The target is threonine--tRNA ligase from Schistosoma, possibly a single domain of it.

Target sequence: ASNHQCGLAVALNEKSLPPPPEFIKHREELWNKLKREYDGFVASQPRSPVQITLPDGTIVDGKAWETTPMEVAKNISKTLAEHAVIAKVNGELWDLLRPFEKNSSLEIYNFDHKDGRLFSV

Starting binder, a 76-residue minibinder: MSREEVRREIRRMVEEKLLEISEGEAEELIDWLMEATRNMSSEEAMEFAIGFLKGFSILNNRVVSLNRYLGRSGLQ

Predicted starting complex, target first:
């Protein structure tokens, strides 16, 4: 699936389950507030060329405030895009749908129930 | 797997893969996942927990990442 939150949404709405911890709902509410503020800021930013460097040294051309790690992942492979849960951009944790702001290095991490290892391309 | 082993693996995932989660939040989440899966086989319980934690980690990572960005940049 292309939406990493499908399992979460289904579980939170399942009536046969006990009520989930309240902090999960508070996280959802905080995200909605932050996203609204951030999207407004992003919409006002100029697009300019950027270069994204992958772990193998490959350079991907993109646009600041437009190109996202998820778009890069999809162009690498469908499997990478489907398993990705977060990125690091210039060593900083970075949401997959948050656009690059400048020339950046990119690492994409997948979810693994044992190790949380970096996905290798 | 025993129920104790399932709990241990869920705790490992919560502690290793969720950013900035407090000890109290982690315990609440672990307790909830154990209760939600009480009538499942260990295989079903692990599949449920993995699917849930993957979805929650995406949400949680987004909150942590954006909150750090907005705090650093002066955005509200």
């Amino acid at each position: 699936a292309s939406n990493h939150q499908c399992g979460l949404a289904v579980a939170l709405n399942e009536k046969s389950l006990p009520p989930p911890p309240e902090f999960i709902k508070h996280r959802e509410e905080l995200w909605n507030k932050l996203k609204r503020e951030y999207d407004g800021f992003v919409a006002s930013q100029p697009r300019s060329p950027v270069q994204i460097t992958l772990p193998d040294g490959t350079i991907v051309d993109g646009k600041a405030w437009e190109t996202t790690p998820m778009e890069v992942a999809k162009n690498i492979s469908k499997t990478l895009a489907e398993h990705a849960v977060i990125a690091k951009v210039n060593g900083e944790l970075w949401d997959l749908l948050r656009p690059f702001e400048k020339n950046s290095s990119l690492e994409i991490y997948n979810f693994d129930h044992k190790d949380g290892r970096l996905f290798s391309v | 797997m025993s129920r104790e082993e399932v709990r241990r693996e869920i705790r490992r995932m919560v502690e290793e893969k969720l950013l900035e989660i407090s000890e109290g939040e982690a315990e609440e989440l672990i307790d909830w996942l154990m209760e939600a899966t009480r009538n499942m086989s260990s295989e079903e319980a692990m599949e449920f927990a993995i699917g849930f934690l993957k979805g929650f980690s995406i949400l949680n990572n987004r909150v942590v990442s954006l909150n750090r960005y907005l705090g650093r940049s002066g955005l509200q």

The structures and every effect on binding described here come from a structure prediction model; none was measured in a laboratory.

Q: The first round makes the edit Arg12Glu/Leu59Phe on the starting binder. Arg12, in the binder's helix 1, has no steady target contact. Leu59, in helix 3, packs on the target's Leu8, Arg27, Glu28 and Trp31. Does an aromatic ring at 59 help?

A: Predicted binding is essentially unchanged, so the starting binder remains the current lead. Phe59 still packs on the target's Arg27, Glu28 and Trp31 but loses Leu8. Probably one hydrophobic side chain simply replaces another here. Glu12 touches nothing steadily.

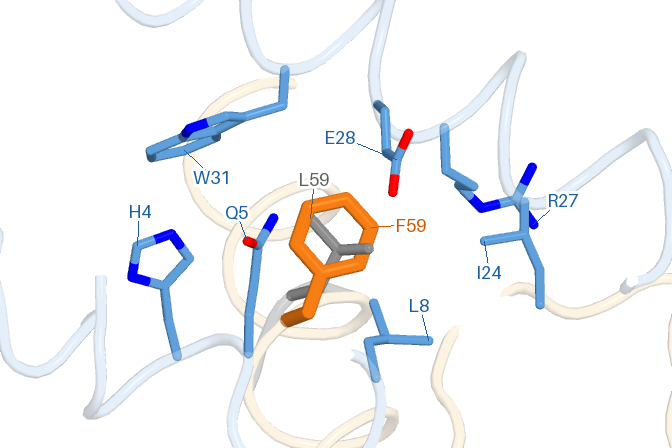
Leu59Phe on the binder, old side chain in gray and new one in orange, with target residues including Leu8, Arg27, Glu28 and Trp31 in blue. Throughout, dashed lines are the polar contacts of just the one model drawn; only those that persist from model to model count as bonds in the text.

Q: Next comes Glu20Ser/Leu75Met. Glu20, in a binder loop, only grazes the target's Arg27, and Leu75, near the binder's C-terminus, has no steady contact. What follows?

A: The design ranks about level with the current lead, which stays. Met75 now packs on the target's Phe41, while Ser20 reaches nothing. A new contact at the binder's loose end apparently adds little.

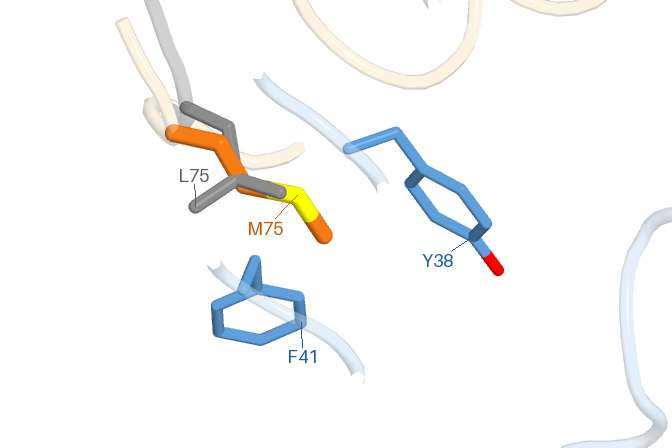
Leu75Met on the binder, beside the target's Tyr38 and Phe41.

Q: This round tries Phe48Val/Arg62Ile, both in helix 3. Phe48 packs on the target's Ala11 and Leu17. Arg62 packs on Trp31 and Asp95 and forms a salt bridge with Asp95. What happens when both side chains change?

A: The edited design is expected to be a weaker binder, and the current lead stays. Ile62 still packs on the target's Trp31 and Asp95, and adds His4, but being uncharged it cannot keep the salt bridge. That loss is a likely cause, though Val48 also gives up Ala11 and the two edits are not separated.

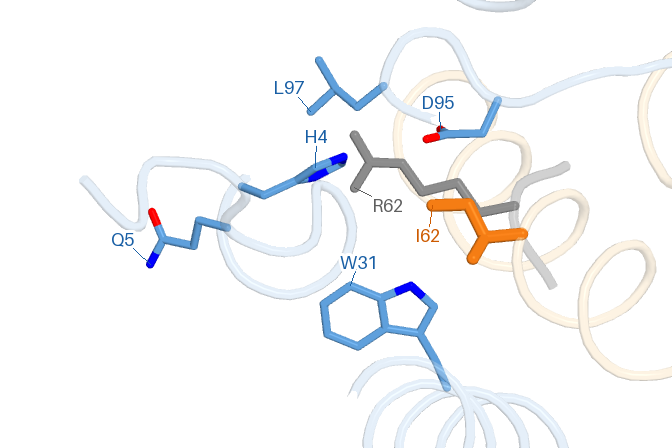
Arg62Ile on the binder, with the target's His4, Gln5, Trp31, Asp95 and Leu97.

Q: Consider Met46Ile/Tyr69Phe, again in helix 3. Met46 has no steady target contact. Tyr69 packs on the target's Tyr38, Phe41, Arg98 and Glu101, and hydrogen-bonds to Glu101. Is that hydroxyl needed?

A: Apparently not: the design is predicted to strengthen binding and becomes the current lead. Phe69 loses Glu101 but keeps Tyr38, Phe41 and Arg98, and gains the target's Trp65. A purely hydrophobic ring may suit these aromatic neighbors better. Ile46 still touches nothing, though its share is untested.

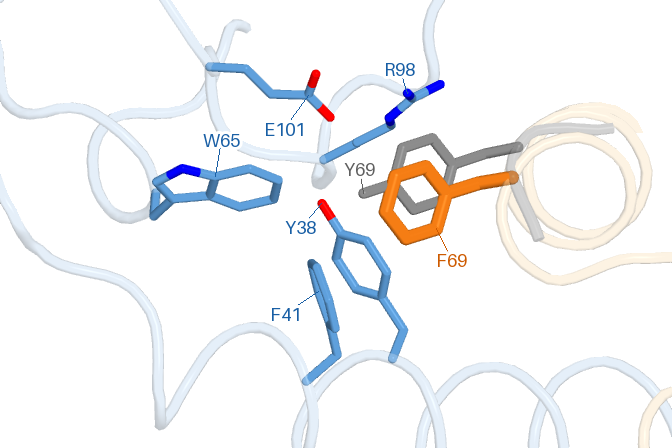
Tyr69Phe on the binder, with the target's Tyr38, Phe41, Trp65, Arg98 and Glu101.

Q: The round on this new lead is Leu18Met/Asn61Asp. Leu18, in a loop, has no steady contact. Asn61, in helix 3, hydrogen-bonds to the backbone of the target's Val85 and packs on Ile86. Can an acid stand in for the amide?

A: Predicted binding is weaker, and the current lead stays. Asp61 loses the hydrogen bond and merely brushes the target's Ile86 and Phe119. Placing a negative charge beside these hydrophobic side chains probably costs something too. Met18 remains without steady contact.

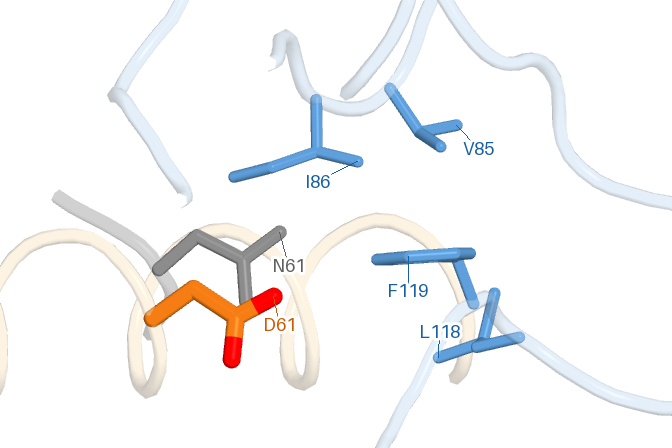
Asn61Asp on the binder, with the target's Val85, Ile86, Leu118 and Phe119.

Q: Now Phe52Tyr/Leu75Met. Phe52, in helix 3, packs on the target's Leu8, Ala11 and Ile24; Leu75 just grazes Glu37. What does one added hydroxyl do at 52?

A: The modelled interface deteriorates, and the current lead stays. Tyr52 has only glancing contact with the target's Pro20 and Ile24, and Met75 only with Glu37 and Phe41. The polar hydroxyl likely sits poorly in a hydrophobic patch. Leu75Met made little difference in an earlier round, which points toward position 52 without proving it.

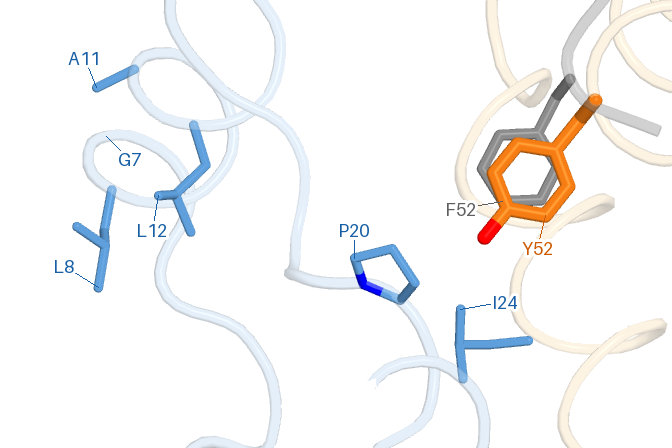
Phe52Tyr, tried with Leu75Met, near target residues including Leu8, Ala11, Pro20 and Ile24.

Q: Phe52Tyr returns with a different partner, Leu19Met. Phe52 has the same three target contacts as before, and loop residue Leu19 lightly touches the target's Leu93. Does the new pairing change the picture?

A: No, this design also ranks worse, and the current lead stays. Tyr52 keeps Ile24 but loses Leu8 and Ala11, while Met19 loses its light touch on Leu93. Two pairings containing Tyr52 have now fallen short, consistent with a poor fit for its polar hydroxyl.

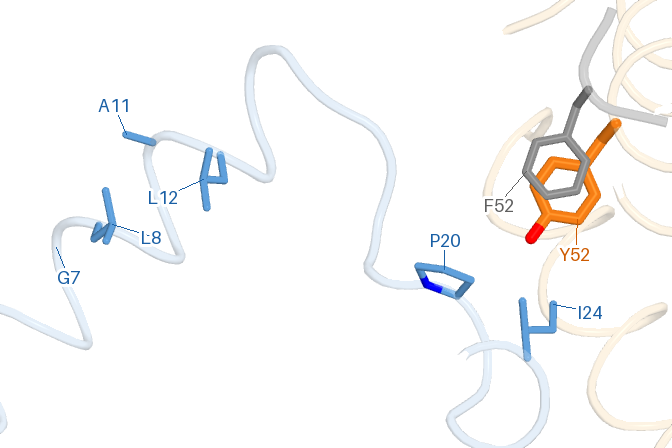
Phe52Tyr, tried with Leu19Met, near target residues including Leu8, Ala11 and Ile24.

Q: What about Phe56Glu/Leu70Ile? In helix 3, Phe56 packs on the target's Phe23, Ile24 and Arg27, and Leu70 packs on Leu34.

A: Binding is predicted to weaken greatly, and the current lead stays. Glu56 keeps only Ile24, whereas Ile70 still packs on Leu34. A charged side chain replacing a ring beside the target's Phe23 and Ile24 is the likelier problem, though the edits were made together.

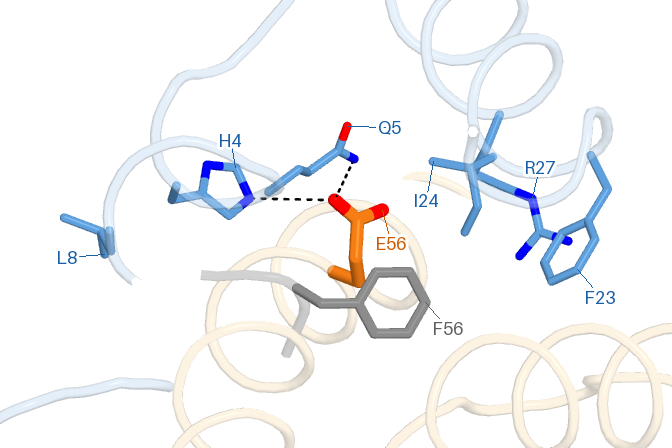
Phe56Glu on the binder, with target residues including Phe23, Ile24 and Arg27.

Q: The next edit is Val63Thr/Ser65Tyr, in helix 3. Val63 packs on the target's Leu30 and Trp31. Ser65 packs on Asp95 and hydrogen-bonds to that residue's backbone and to Arg98. How does the pair fare?

A: It is expected to be a weaker binder, and the current lead stays. Thr63 loses Trp31, and Tyr65 packs on the target's Leu93 but makes neither of the old hydrogen bonds. Thr63 is more polar and Tyr65 far bulkier; either could be responsible.

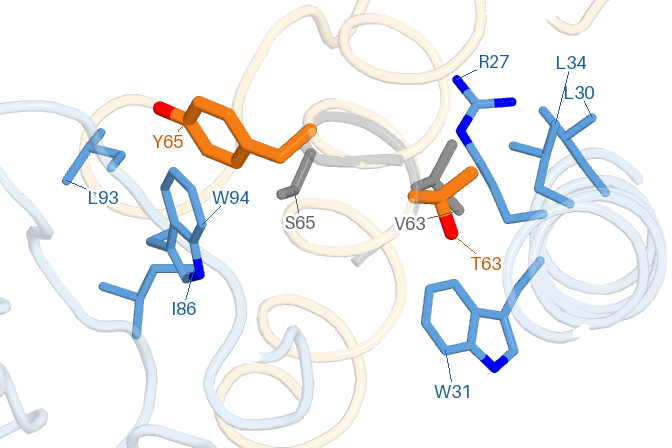
Val63Thr and Ser65Tyr on the binder, with target residues including Leu30, Trp31, Leu93 and Trp94.

Q: Turn to helix 2 and Glu25Ala/Glu28Val. Glu25 packs on the target's Phe23 and forms a salt bridge with Arg27; Glu28 packs on Pro21. Does removing two negative charges matter?

A: Predicted binding barely moves, so the current lead stays. Ala25 still packs on Phe23 without the salt bridge, while Val28 packs on the target's Pro21 and Phe23. Added hydrophobic contact may offset the lost charge pairing.

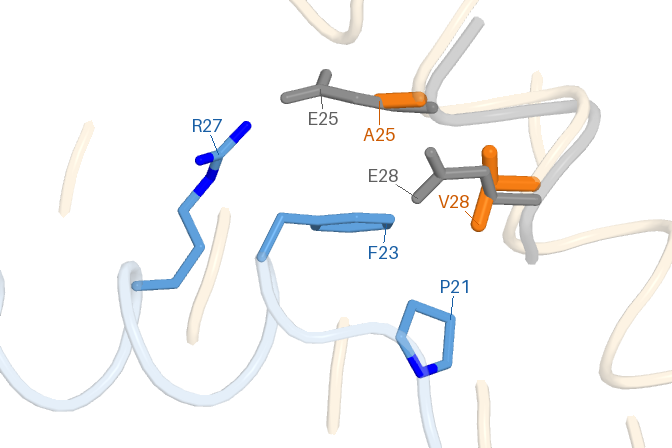
Glu25Ala and Glu28Val on the binder, with the target's Pro21, Phe23 and Arg27.

Q: Asn67Gln/Leu70Phe brings the focus back to helix 3. Asn67 barely meets the target's Leu34, and Leu70 packs on that same residue. What does a larger side chain at each position do?

A: Predicted binding is stronger, and this design becomes the current lead. Phe70 packs on the target's Leu34, Glu37 and Tyr38, while Gln67 has only light contact with Leu30 and Leu34. The broad ring at 70 is the more visible gain, but the pair shares the credit.

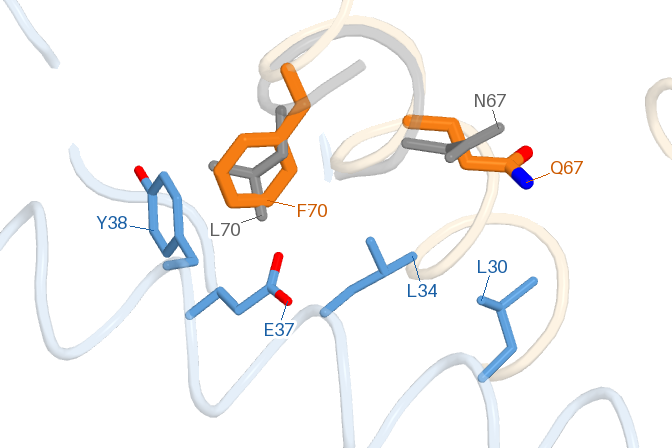
Asn67Gln and Leu70Phe on the binder, with the target's Leu30, Leu34, Glu37 and Tyr38.

Q: Val63Leu/Ser65Tyr now tests a larger hydrophobic residue at 63. On this lead, Val63 packs on the target's Arg27, Leu30 and Trp31, and Ser65 has the same contacts with Asp95 and Arg98 as before. Does Tyr65 do better in this company?

A: It does not; the design ranks far worse, and the current lead stays. Leu63 keeps all three contacts, but Tyr65 packs only on Arg98 and again makes neither hydrogen bond. Tyr65 is thus the likelier culprit, although the extra bulk at 63 is not cleared.

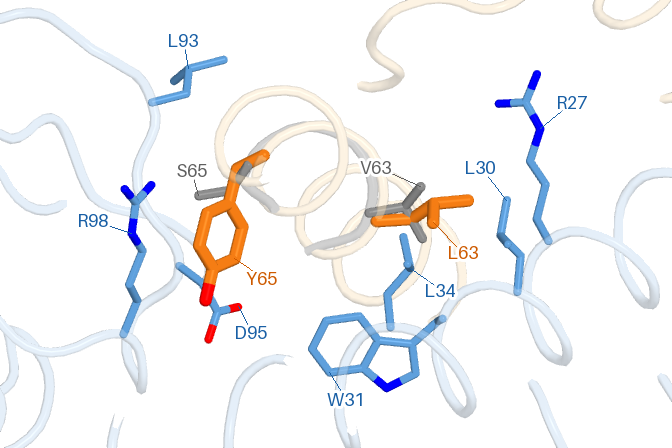
Val63Leu and Ser65Tyr on the binder, with target residues including Leu30, Trp31, Asp95 and Arg98.

Q: Position 65 gets a small polar residue in Ala36Leu/Ser65Asn. Ala36, in helix 2, lightly touches the target's Leu17 and Pro18; Ser65 still hydrogen-bonds to Asp95's backbone and to Arg98. What changes?

A: The modelled interface improves, and this design becomes the current lead. Asn65 keeps both hydrogen bonds, adds one to the backbone of the target's Leu93, and packs on Trp94 and Asp95. Leu36 packs firmly on Leu17 and Pro18. More polar bonding at 65 and more hydrophobic surface at 36 may both contribute.

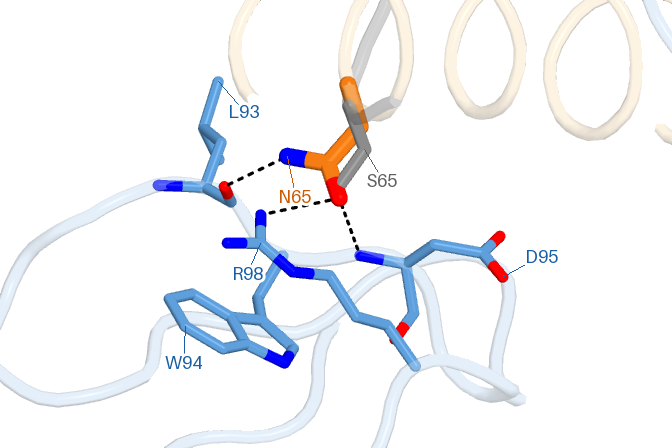
Ser65Asn on the binder, with the target's Leu93, Trp94, Asp95 and Arg98.

Q: Glu16Ser/Leu36Met follows. Glu16, in helix 1, has no steady contact, and Leu36 packs on the target's Leu17 and Pro18. Is methionine an equal substitute?

A: The design is predicted to weaken binding, and the current lead stays. Met36 packs on the same two target residues and Ser16 on none, so contacts at the edited positions don't explain the result. Elsewhere, the binder's Lys17, Leu19 and Ile21 lose packing.

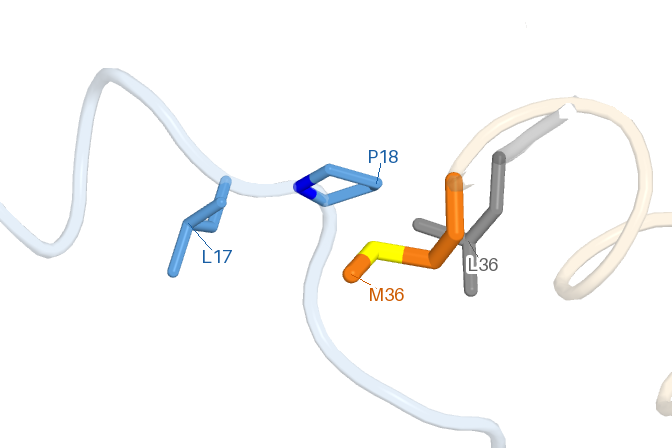
Leu36Met on the binder, with the target's Leu17 and Pro18.

Q: In Phe69Thr/Leu75Phe, Phe69 begins packed on the target's Tyr38, Phe41, Trp65 and Arg98, and Leu75 on Phe41. Can the aromatic ring move from one position to the other?

A: Predicted binding is far weaker, and the current lead stays. Thr69 retains only Arg98, with a hydrogen bond to it, and Phe75 finds no steady contact. Thr69 is probably too small and polar for the aromatic group that Phe69 covered.

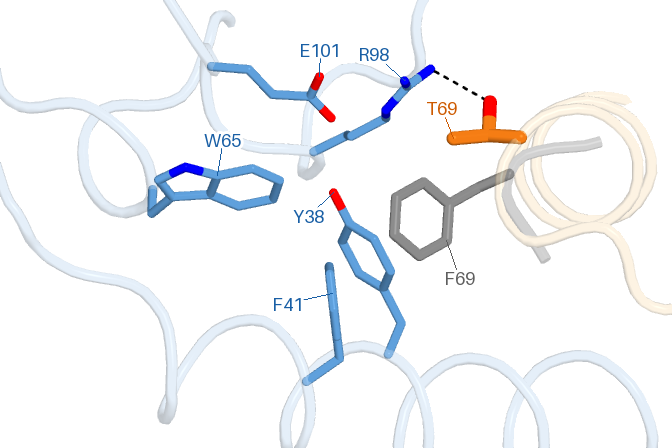
Phe69Thr on the binder, with target residues including Tyr38, Phe41, Trp65 and Arg98.

Q: Gln67Glu/Phe69Leu keeps position 69 hydrophobic but not aromatic. Gln67 lightly touches the target's Leu30 and Leu34; Phe69 has the four contacts just described. Is hydrophobicity enough?

A: Seemingly not, as this is expected to be a much weaker binder, and the current lead stays. Leu69 holds Tyr38 and Arg98 but loses the target's Phe41 and Trp65, probably for want of a ring. Glu67 touches the same residues as Gln67, yet its new charge may also hurt.

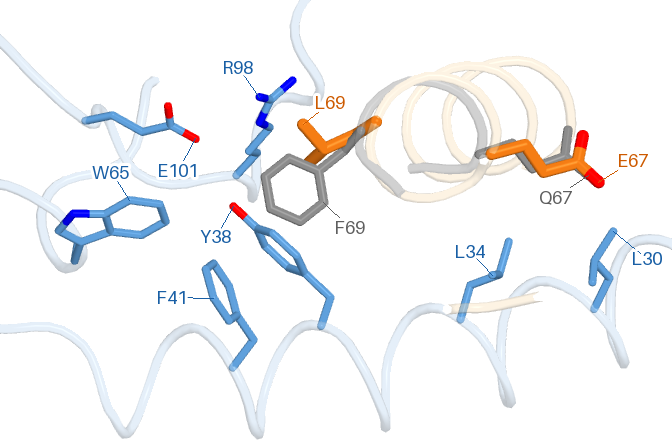
Gln67Glu and Phe69Leu on the binder, with target residues including Leu34, Tyr38, Phe41 and Trp65.

Q: Two tryptophans arrive with Leu59Trp/Arg72Trp. Leu59 packs on the target's Arg27, Glu28 and Trp31. Arg72, also in helix 3, forms a salt bridge with Glu92 but lies near the like-charged Arg98. Is the trade worthwhile?

A: The design ranks worse, and the current lead stays. Trp59 loses Trp31, and Trp72 packs on the target's Leu30 without the salt bridge. The whole binder also shifts, so the cause is hard to pin down; excess bulk is one possibility.

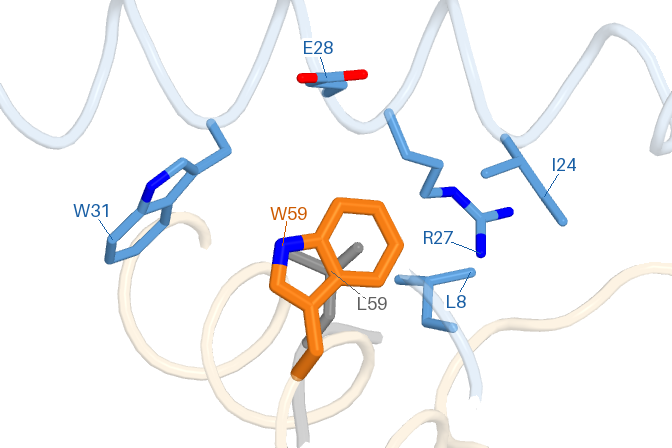
Leu59Trp on the binder, with target residues including Arg27, Glu28 and Trp31.

Q: Trp32Ser/Lys54Trp removes one tryptophan and adds another. Trp32, in helix 2, packs on the target's Pro18, Pro19, Pro20 and Pro21 and hydrogen-bonds to the backbone of Pro18 and Pro19. Lys54, in helix 3, packs on Phe111. What is the net effect?

A: Binding is predicted to weaken greatly, and the current lead stays. Ser32 retains only Pro21, while Trp54 packs on the target's His83, Val85 and Phe111. The gains at 54 evidently don't compensate. Losing the large ring from the proline stretch is the probable reason.

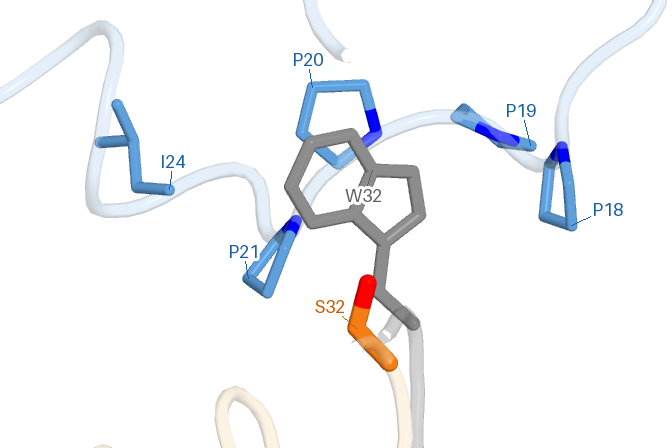
Trp32Ser on the binder, with the target's Pro18, Pro19, Pro20, Pro21 and Ile24.

The overall best is therefore the lead set by Ala36Leu/Ser65Asn, which also carries Met46Ile/Tyr69Phe and Asn67Gln/Leu70Phe. It is predicted to bind far more strongly than the starting binder.

Final sequence: MSREEVRREIRRMVEEKLLEISEGEAEELIDWLMELTRNMSSEEAIEFAIGFLKGFSILNNRVVNLQRFFGRSGLQ

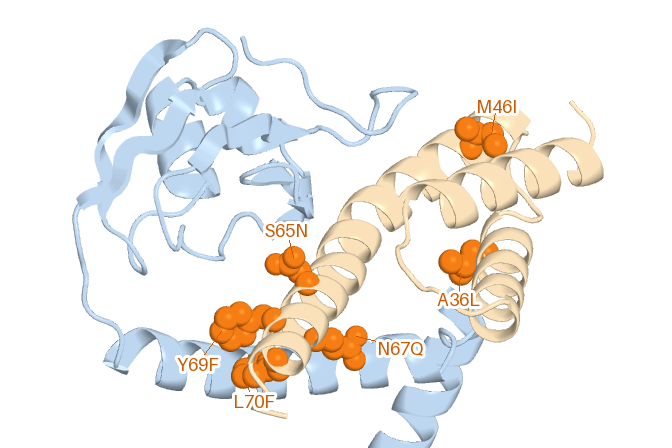
The whole final complex, with the target in pale blue, the binder in pale orange, and side chains that differ from the start as orange spheres.

Q: What does this target want from a binder?

A: The predictions favor aromatic and hydrophobic side chains over its hydrophobic surface, with polar groups at a few defined places. Position 69 gives the clearest lesson: Phe ranks better than Tyr, while designs with Thr or Leu fall far behind, so a plain ring facing Tyr38, Phe41 and Trp65 is favored. Phe70 appears to extend that surface, and Trp32 appears important over the target's prolines. Phe is also favored at 52 and 56, where a hydroxyl or a charge accompanies weaker predictions. Leu36 looks preferable to Ala or Met, though each comparison included a second edit.

Among the polar positions, 65 favors a small side chain that hydrogen-bonds around the target's Asp95 and Arg98: Asn looks best, Ser serves, and Tyr appears in two losing pairs. Arg62, paired with Asp95, and Asn61, bonded to Val85's backbone, also look worth keeping. Not every charge pair matters equally, since Glu25 can lose its salt bridge with Arg27, alongside Glu28Val, at little predicted cost.

What to avoid, then, is polarity or charge against the hydrophobic patches, bulk at 65, and the assumption that a larger side chain or an extra contact always helps.